# Mutating a helical minibinder against a phage tail assembly chaperone

A lone tyrosine, with a large aromatic face and a hydroxyl available for hydrogen bonding, stands out at this mostly helical site. It belongs to the XkdN-like phage tail assembly chaperone (TAC) from Megasphaera, and the sequence used may be just one domain of that protein.

Target sequence: MNLVDALLAADADKITAKQTEDYEVKRLSKLLGVPFILHLQEIKFRRIKELQDMATKRKKGRAPEVDYMELAASCLAEGIANEEFNDPRVLKRFKATTKEDLFTKILTSGEVTKISEKIGDLSGMDKSEEEFEEVKN

Starting 64-residue binder: NDEEEEREMRIIWLQILIFPVGMQIRAAADDDDDDDDDDEEEEKLERFRRRYQELQRRLDRALQ

Computed backbone of the complex, before any changes:
């Protein structure tokens, strides 16, 4: 059976469902006295292209330029599904204008890096060919 | 189509990851607030530099 036949026979809803993972931010759990758990989720290809377009700066007479700081922040916020961070009172409490801004204020840079890696893994960022090849070796 | 989307997704995510790792290197150079162990700070910085180089190499390969 070739790949096309398998795709046509597969359950489309299962293939297109978002991958998810719960991730505890241990530092914040300690500070708050309750588990601080992020509900990480996959970002589908179409959605990440939309985020990339939104982060693209277009100036007259210049080639479009992606603002990778904005893109990284937007992808971080999109990959965290928790509804708590949509609450305007939480945003105001931490003097944040957006969900993206909030996360950059409450998470350390190391936490942001690890969380973004998890979201990328969920989103199908290709496991490096080297990682796959090393396993087979 | 599907192979191109996978390649493009890899490129985008590598670009997304490279930026935060670069910020960690910059923050460590400027005065990391993790103040306890000088040897651990130097080792942490070296790990970030290796991570950055690895991500950059993967991005370069994906772009060719």
């Amino acid at each position: 059976m070739n790949l096309v036949d398998a795709l046509l026979a597969a359950d489309a809803d299962k293939i297109t469902a978002k991958q998810t993972e719960d991730y505890e931010v241990k530092r914040l759990s300690k500070l708050l006295g309750v588990p601080f758990i992020l509900h990480l989720q996959e970002i589908k290809f179409r959605r990440i292209k939309e985020l990339q377009d939104m982060a693209t700066k277009r100036k007259k007479g210049r080639a479009p330029e992606v603002d990778y700081m904005e893109l990284a922040a937007s992808c971080l916020a999109e990959g965290i599904a928790n509804e708590e961070f949509n609450d305007p009172r939480v945003l105001k409490r931490f003097k944040a204008t957006t969900k993206e801004d909030l996360f950059t204020k409450i998470l350390t840079s190391g936490e942001v890096t690890k969380i973004s890696e998890k979201i990328g893994d969920l989103s199908g960022m290709d496991k490096s060919e080297e990682e796959f090849e090393e396993v087979k070796n | 189509n599907d192979e191109e989307e996978e390649r493009e997704m890899r490129i985008i995510w590598l670009q997304i990851l490279i930026f935060p790792v670069g910020m960690q290197i910059r923050a460590a150079a400027d005065d990391d607030d993790d103040d306890d162990d000088d040897d651990e700070e130097e080792e942490k910085l070296e790990r970030f530099r290796r991570r950055y180089q690895e991500l950059q190499r993967r991005l370069d390969r994906a772009l060719q």

Every structure and binding effect here was computed and would need confirming by experiment. Mutations were always made in the binder, and each mutant was compared with the baseline, meaning the leading design at that point. The starting binder could not be placed reliably on the target.

## R to Q at position 58

The predicted interaction with the target benefited from this mutation in the binder's second helix, and the mutant became the baseline. Q58 only grazed target S128 and F132, so removing a positive charge may have mattered more than anything glutamine added. The contacts did not explain the gain.

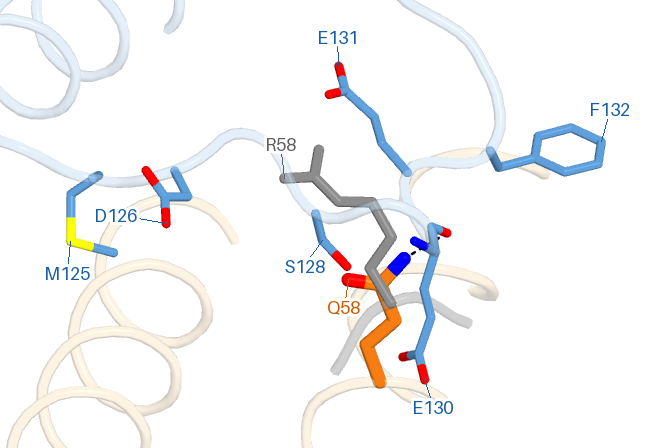
R to Q at position 58 near target S128 and F132, with the old side chain gray, the new one orange and target residues blue. Dashes in these pictures mark polar contacts in a single prediction; the text goes by what most predictions agree on, which may be fewer bonds.

## Q to E at position 24

Engineered into the baseline, this mutation loosened predicted binding and was dropped. In the first helix, Q24 had rested against target S109, G110 and T113 and hydrogen-bonded to T113. Glutamate kept all of that, so the cost may have come from partly burying a charge.

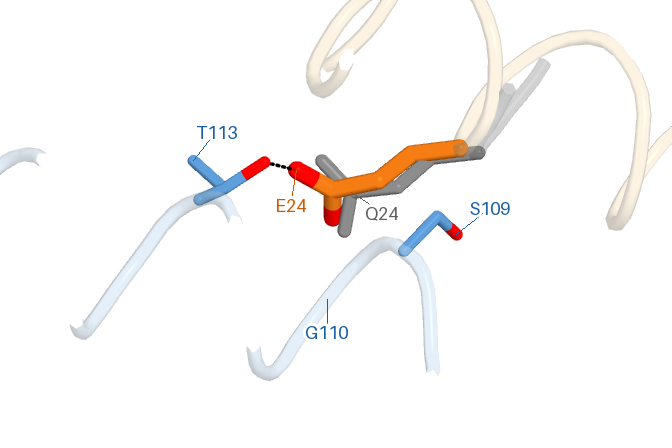
Q to E at position 24, with target S109, G110 and T113.

## A to D at position 27

This mutation probably left the binder holding the target much more tightly, by prediction, and it was carried forward. A27, in the first helix, had made no lasting contact, whereas aspartate hydrogen-bonded to target S109. A short carboxylate is a good partner for a serine hydroxyl and may have helped anchor this end of the helix.

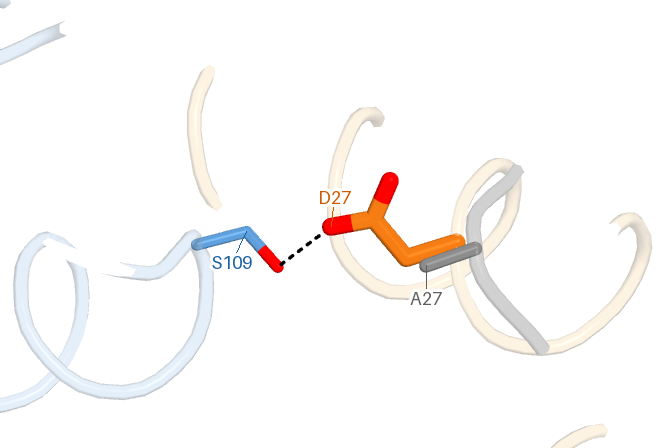
A to D at position 27, with target S109.

## Q to H at position 15, P to N at 20, D to A at 30

With these first-helix mutations, predicted binding stayed roughly put, and so did the baseline. H15 still lay against target Y68 but lost glutamine's contact with target V66 and hydrogen bond to target Q52. N20 kept target T113 and traded proline's contact with target V112 for a hydrogen bond to target S116. Position 30 stayed off the interface.

Elsewhere, binder E8 and M9 took over packing against target K49 and I48 from binder I12 and I16. Binder R10 gained a hydrogen bond to the target's M125 backbone, and binder I18 left target Y68. Gains and losses may have cancelled.

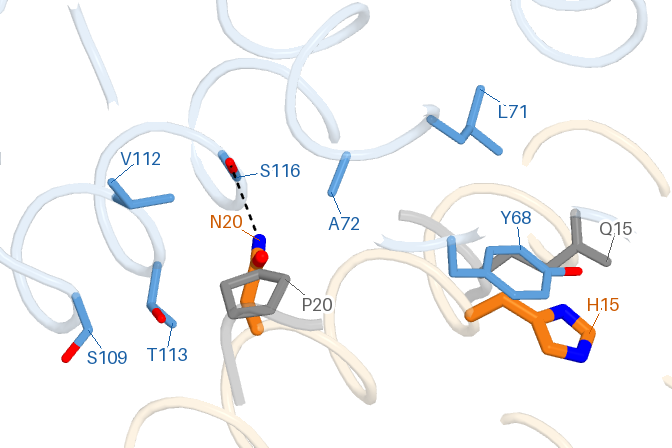
P to N at position 20 and Q to H at 15, with target Y68, V112, T113 and S116.

## F to L at position 19

Once the binder acquired this mutation, the modelled complex was far less stable, and the mutant was rejected. F19 had lain against target Y68, M69 and A72, and with leucine no dependable binding mode emerged. Both residues are hydrophobic, which suggested that this patch needed the ring's size or flat shape.

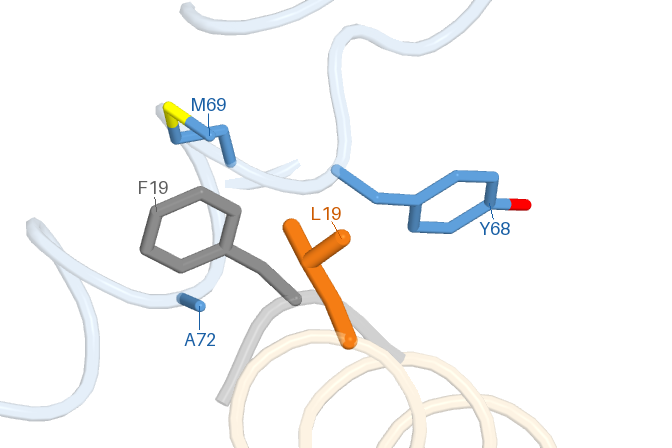
F to L at position 19, with target Y68, M69 and A72.

## I to S at position 12, L to N at 17, Q to S at 24

The predicted interaction suffered badly, and this mutant was discarded with its placement uncertain. I12 had covered target I48, K49 and Q52, L17 had leaned on target E117, and Q24 had hydrogen-bonded to target T113. Small polar replacements plausibly removed too much packing, though no single mutation could be blamed.

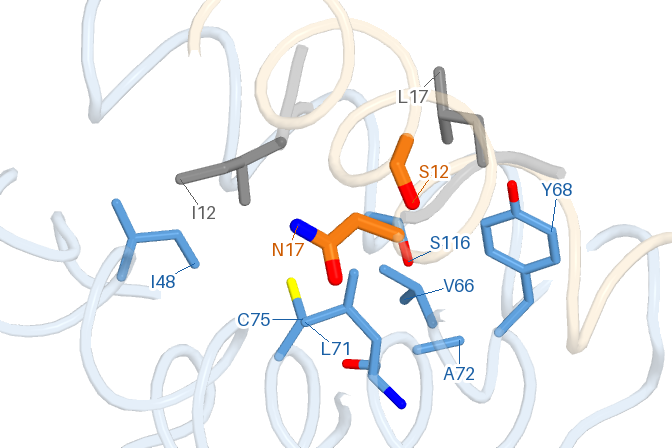
L to N at position 17 and I to S at 12, laid onto the earlier design's pose, with target I48, Y68, L71 and S116.

## R to E at position 51

Introduced into the baseline, this mutation greatly loosened predicted binding and was not kept. R51 had reached from the second helix to form a salt bridge with target E117. Glutamate would set like charges against each other there, and the model no longer settled on a complex.

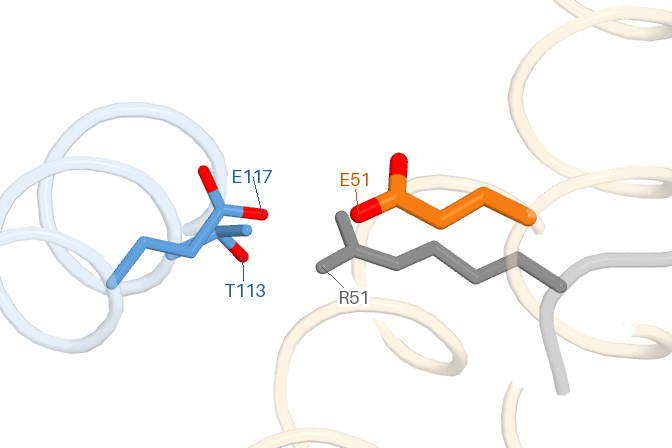
R to E at position 51, with target T113 and E117.

## R to K at position 51

Lysine probably left the binder holding on far less tightly in the model, so arginine stayed. The positive charge that had paired with target E117 was retained, yet the binder could not be reliably positioned. I inferred that arginine's longer reach, or its ability to hydrogen-bond to both carboxylate oxygens, mattered beyond charge.

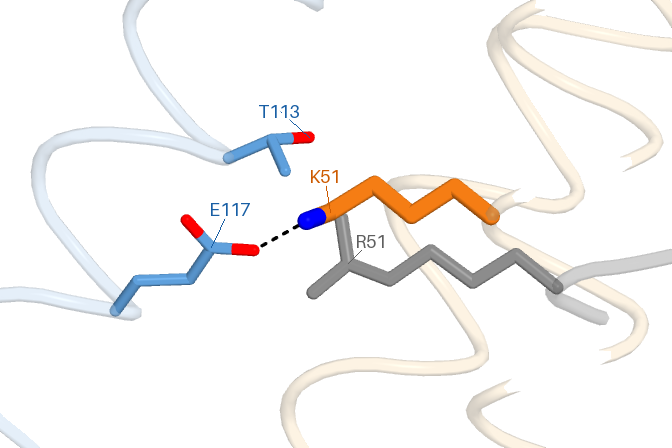
R to K at position 51, with target T113 and E117.

## R to W at position 10, Q to I at 15, R to Y at 51

Predicted binding went down sharply, leaving no trustworthy complex and the baseline unchanged. R10 had only brushed target M125 and S128, but Q15 had hydrogen-bonded to target Q52, which isoleucine cannot do. Losing R51's salt bridge to target E117 could have been enough by itself, judging by the single mutants.

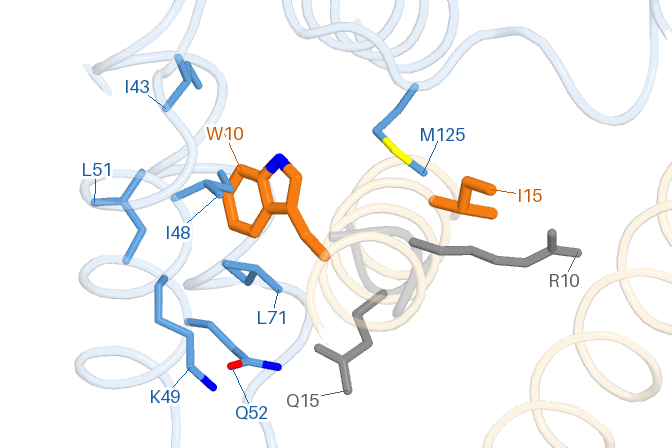
R to W at position 10 and Q to I at 15, laid onto the earlier design's pose, with target I48, Q52 and M125.

## I to V at position 12, F to L at 19, R to N at 51

With these mutations, the complex was expected to be much less stable, and they were dropped. No clear binding mode survived. The mutant lacked both the ring against target Y68 and the salt bridge to target E117, so it said little about the shorter valine beside target I48.

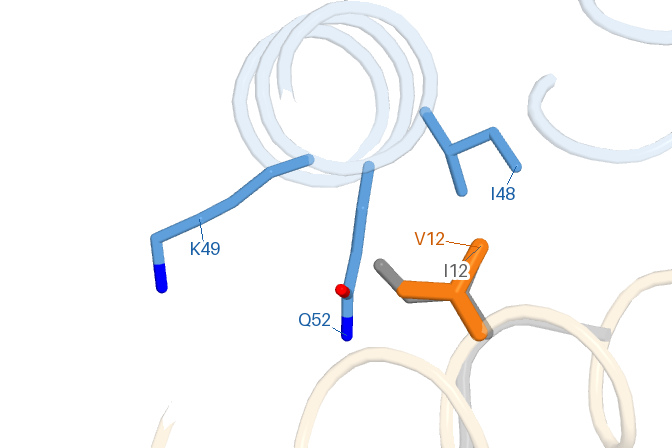
I to V at position 12, with target I48, K49 and Q52.

## E to A at position 8

The computed interaction suffered heavily, and alanine was rejected. E8, early in the first helix, had lain against target F45 and formed a salt bridge with target K49. Alanine lacks the length and charge for those roles, and either loss might explain why the binder's placement became uncertain.

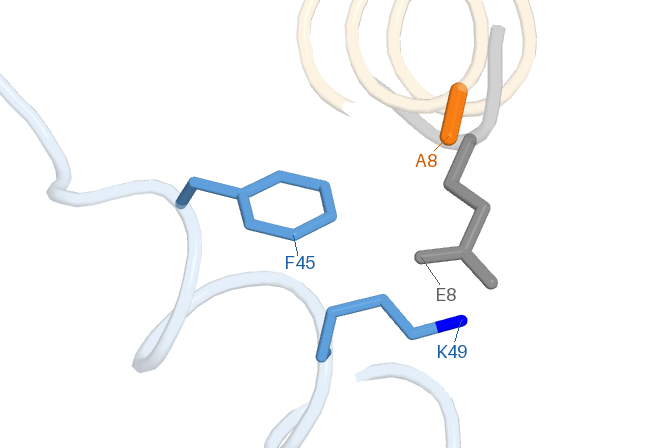
E to A at position 8, with target F45 and K49.

## M to F at position 9, R to L at 51, L to V at 59

Built into the baseline, these mutations loosened predicted binding a great deal and were set aside. F9 kept methionine's contacts with target F45, S123 and M125 and added target I48. L51 gave up the salt bridge to target E117 and settled against target F132 and V135, while binder L17 also reached target F132. Position 59 skimmed target Y68 either way. The extra hydrophobic contact apparently could not make up for losing the arginine.

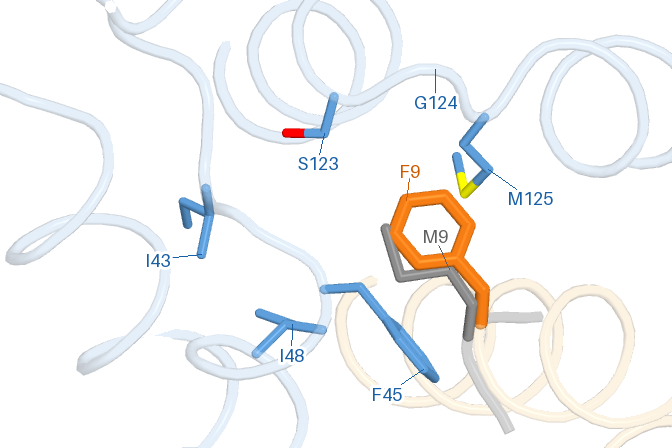
M to F at position 9, with target F45, I48, S123 and M125.

## E to Q at position 8, M to R at 9, Q to E at 24

This combination probably left predicted binding about as tight as before, and the baseline stood. Q8 lost the salt bridge to target K49 but still lay against target F45. R9 also held that ring, while letting go of target S123 and M125. E24 kept the hydrogen bond to target T113 with less packing.

Set beside the alanine mutant, this suggested that length mattered more than charge at position 8, although the other mutations may have compensated.

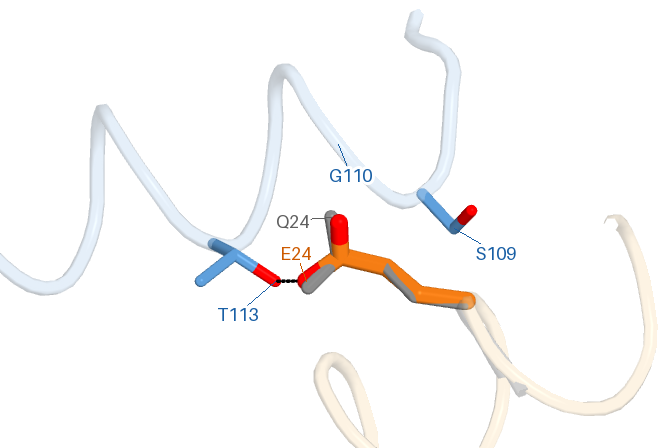
Q to E at position 24, with target S109, G110 and T113.

## Q to G at position 15

Predicted binding fell steeply with glycine, which was discarded without a reliable placement. Q15 had lain against target V66 and Y68 and hydrogen-bonded to target Q52. Since histidine had been tolerated in combination without that bond, lost packing or glycine's tendency to weaken helices seemed the likelier cause.

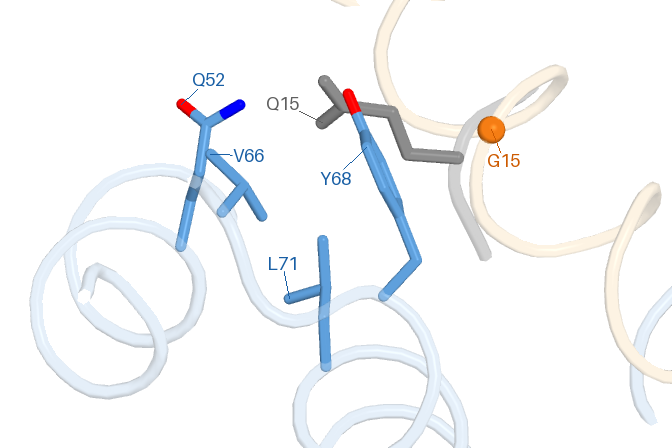
Q to G at position 15, with target Q52, V66 and Y68.

## Q to A at position 15, F to L at 19, P to Q at 20

Given these mutations, the modelled complex was far less stable and poorly defined, so the baseline stayed. Both Q15 and F19 had covered target Y68, and both became smaller. Leucine at 19 had already been very costly alone, which obscured any effect of replacing the proline beside target V112 and T113.

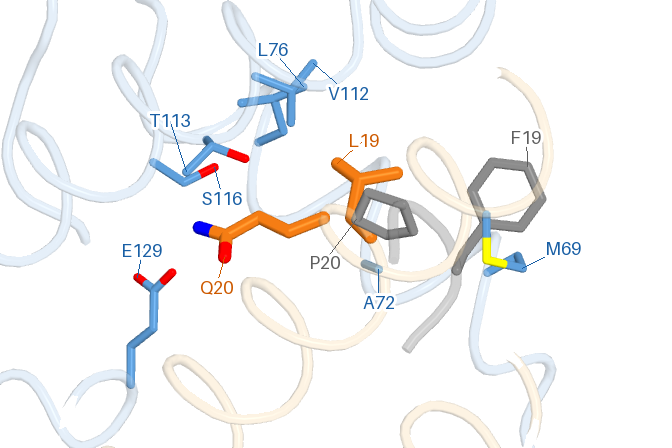
F to L at position 19 and P to Q at 20, with target M69, A72, V112 and T113.

## M to T at position 9, I to V at 18, M to Q at 23

The predicted interaction suffered greatly, and none of these was kept. T9 only skimmed target F45, I48 and S123, where methionine had fitted against target F45, S123 and M125. V18 lost target Y68, and Q23 lost a faint contact with target S109.

Binder Q15 switched its hydrogen bond from target Q52 to Y68, binder I16 moved from target I48 to A72, binder L17 reached target S116, and binder I12 left target K49. Thinner packing along the first helix was a plausible cause.

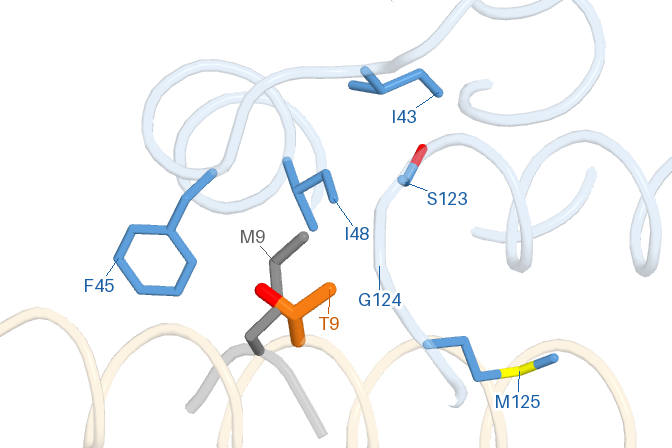
M to T at position 9, with target F45, I48, S123 and M125.

## R to M at position 10, I to L at 16, Q to S at 24

Added to the baseline, these mutations severely loosened predicted binding and were dropped, with no convincing complex. I16 had nestled among target I48, L71 and C75, where leucine's different branching may have fitted poorly. Serine could also have fallen short of target T113, and R10's light contacts gave little clue. The effects could not be separated.

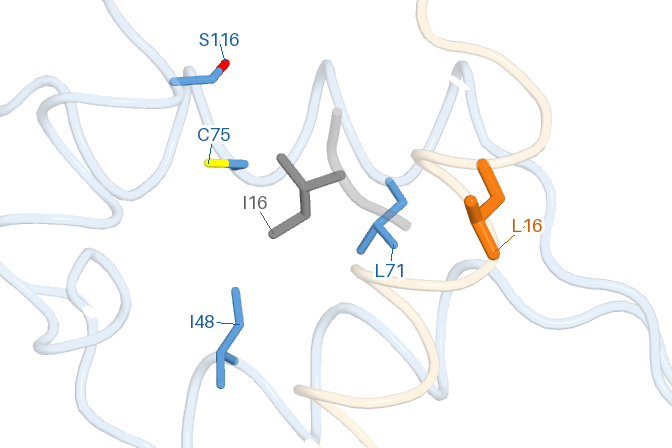
I to L at position 16, laid onto the earlier design's pose, with target I48, L71 and C75.

## E to D at position 6, L to F at 17, P to L at 20

These mutations probably left the binder holding the target more tightly, by prediction, and all were kept. D6 touched target K127, where glutamate had made no lasting contact. F17 extended leucine's contact with target E117 to S116 and M125. L20 lay against target A72 instead of V112 and T113. A broader ring and a helix freed of proline could both have helped, but neither was tested alone.

Binder E8 and M9 again replaced I12 and I16 against target K49 and I48, binder R10 bonded to the target's M125 backbone, and binder Q15 released target Q52. The same shifts had accompanied an earlier neutral result, so they were unlikely to be the whole explanation.

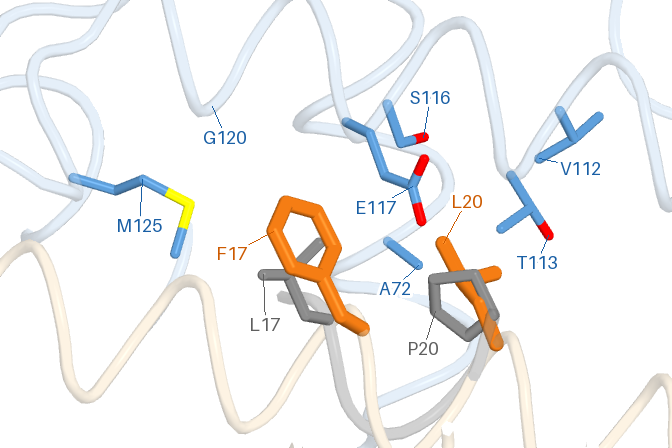
L to F at position 17 and P to L at 20, with target A72, S116, E117 and M125.

## What this target wants from a binder

That mutant was the best overall, with a confidently modelled interface and predicted binding far better than the start. It carried D6, F17, L20, D27 and Q58.

Final binder: NDEEEDREMRIIWLQIFIFLVGMQIRDAADDDDDDDDDDEEEEKLERFRRRYQELQRQLDRALQ

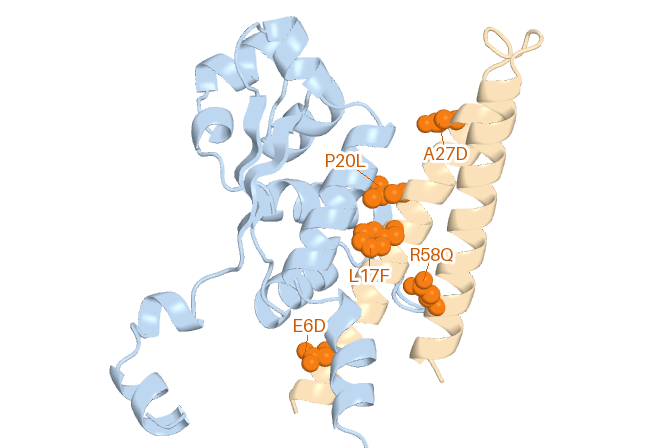
The whole final complex, with the target pale blue, the binder pale orange and side chains that differ from the start as orange spheres.

The predictions favored a first helix with a broad hydrophobic face. Binder W13, never mutated, lay among target I43, I48, C75, I119, G120, S123 and M125. Binder M9, I12 and I16 covered the neighboring surface from target F45 to C75, although their individual needs were never isolated. The evidence was firmer for an aromatic ring at position 19, against target Y68 and M69. F17 and L20 were favored only together with D6.

Around that face, the predictions favored long side chains at position 8, against target F45, and position 15, against target Y68, plus neutral Q24 beside target T113. Aspartate at 27 brought the largest predicted gain, though its bond to target S109 was not among the final contacts. Binder R10 ended up in salt bridges with target D126 and E129. On the second helix, the preferences were glutamine over arginine at 58 and, specifically, arginine at 51 to pair with target E117.

The changes to avoid, on these predictions, were cutting positions 8 or 15 down to tiny residues and making the seemingly conservative swaps of F to L at position 19 or R to K at position 51.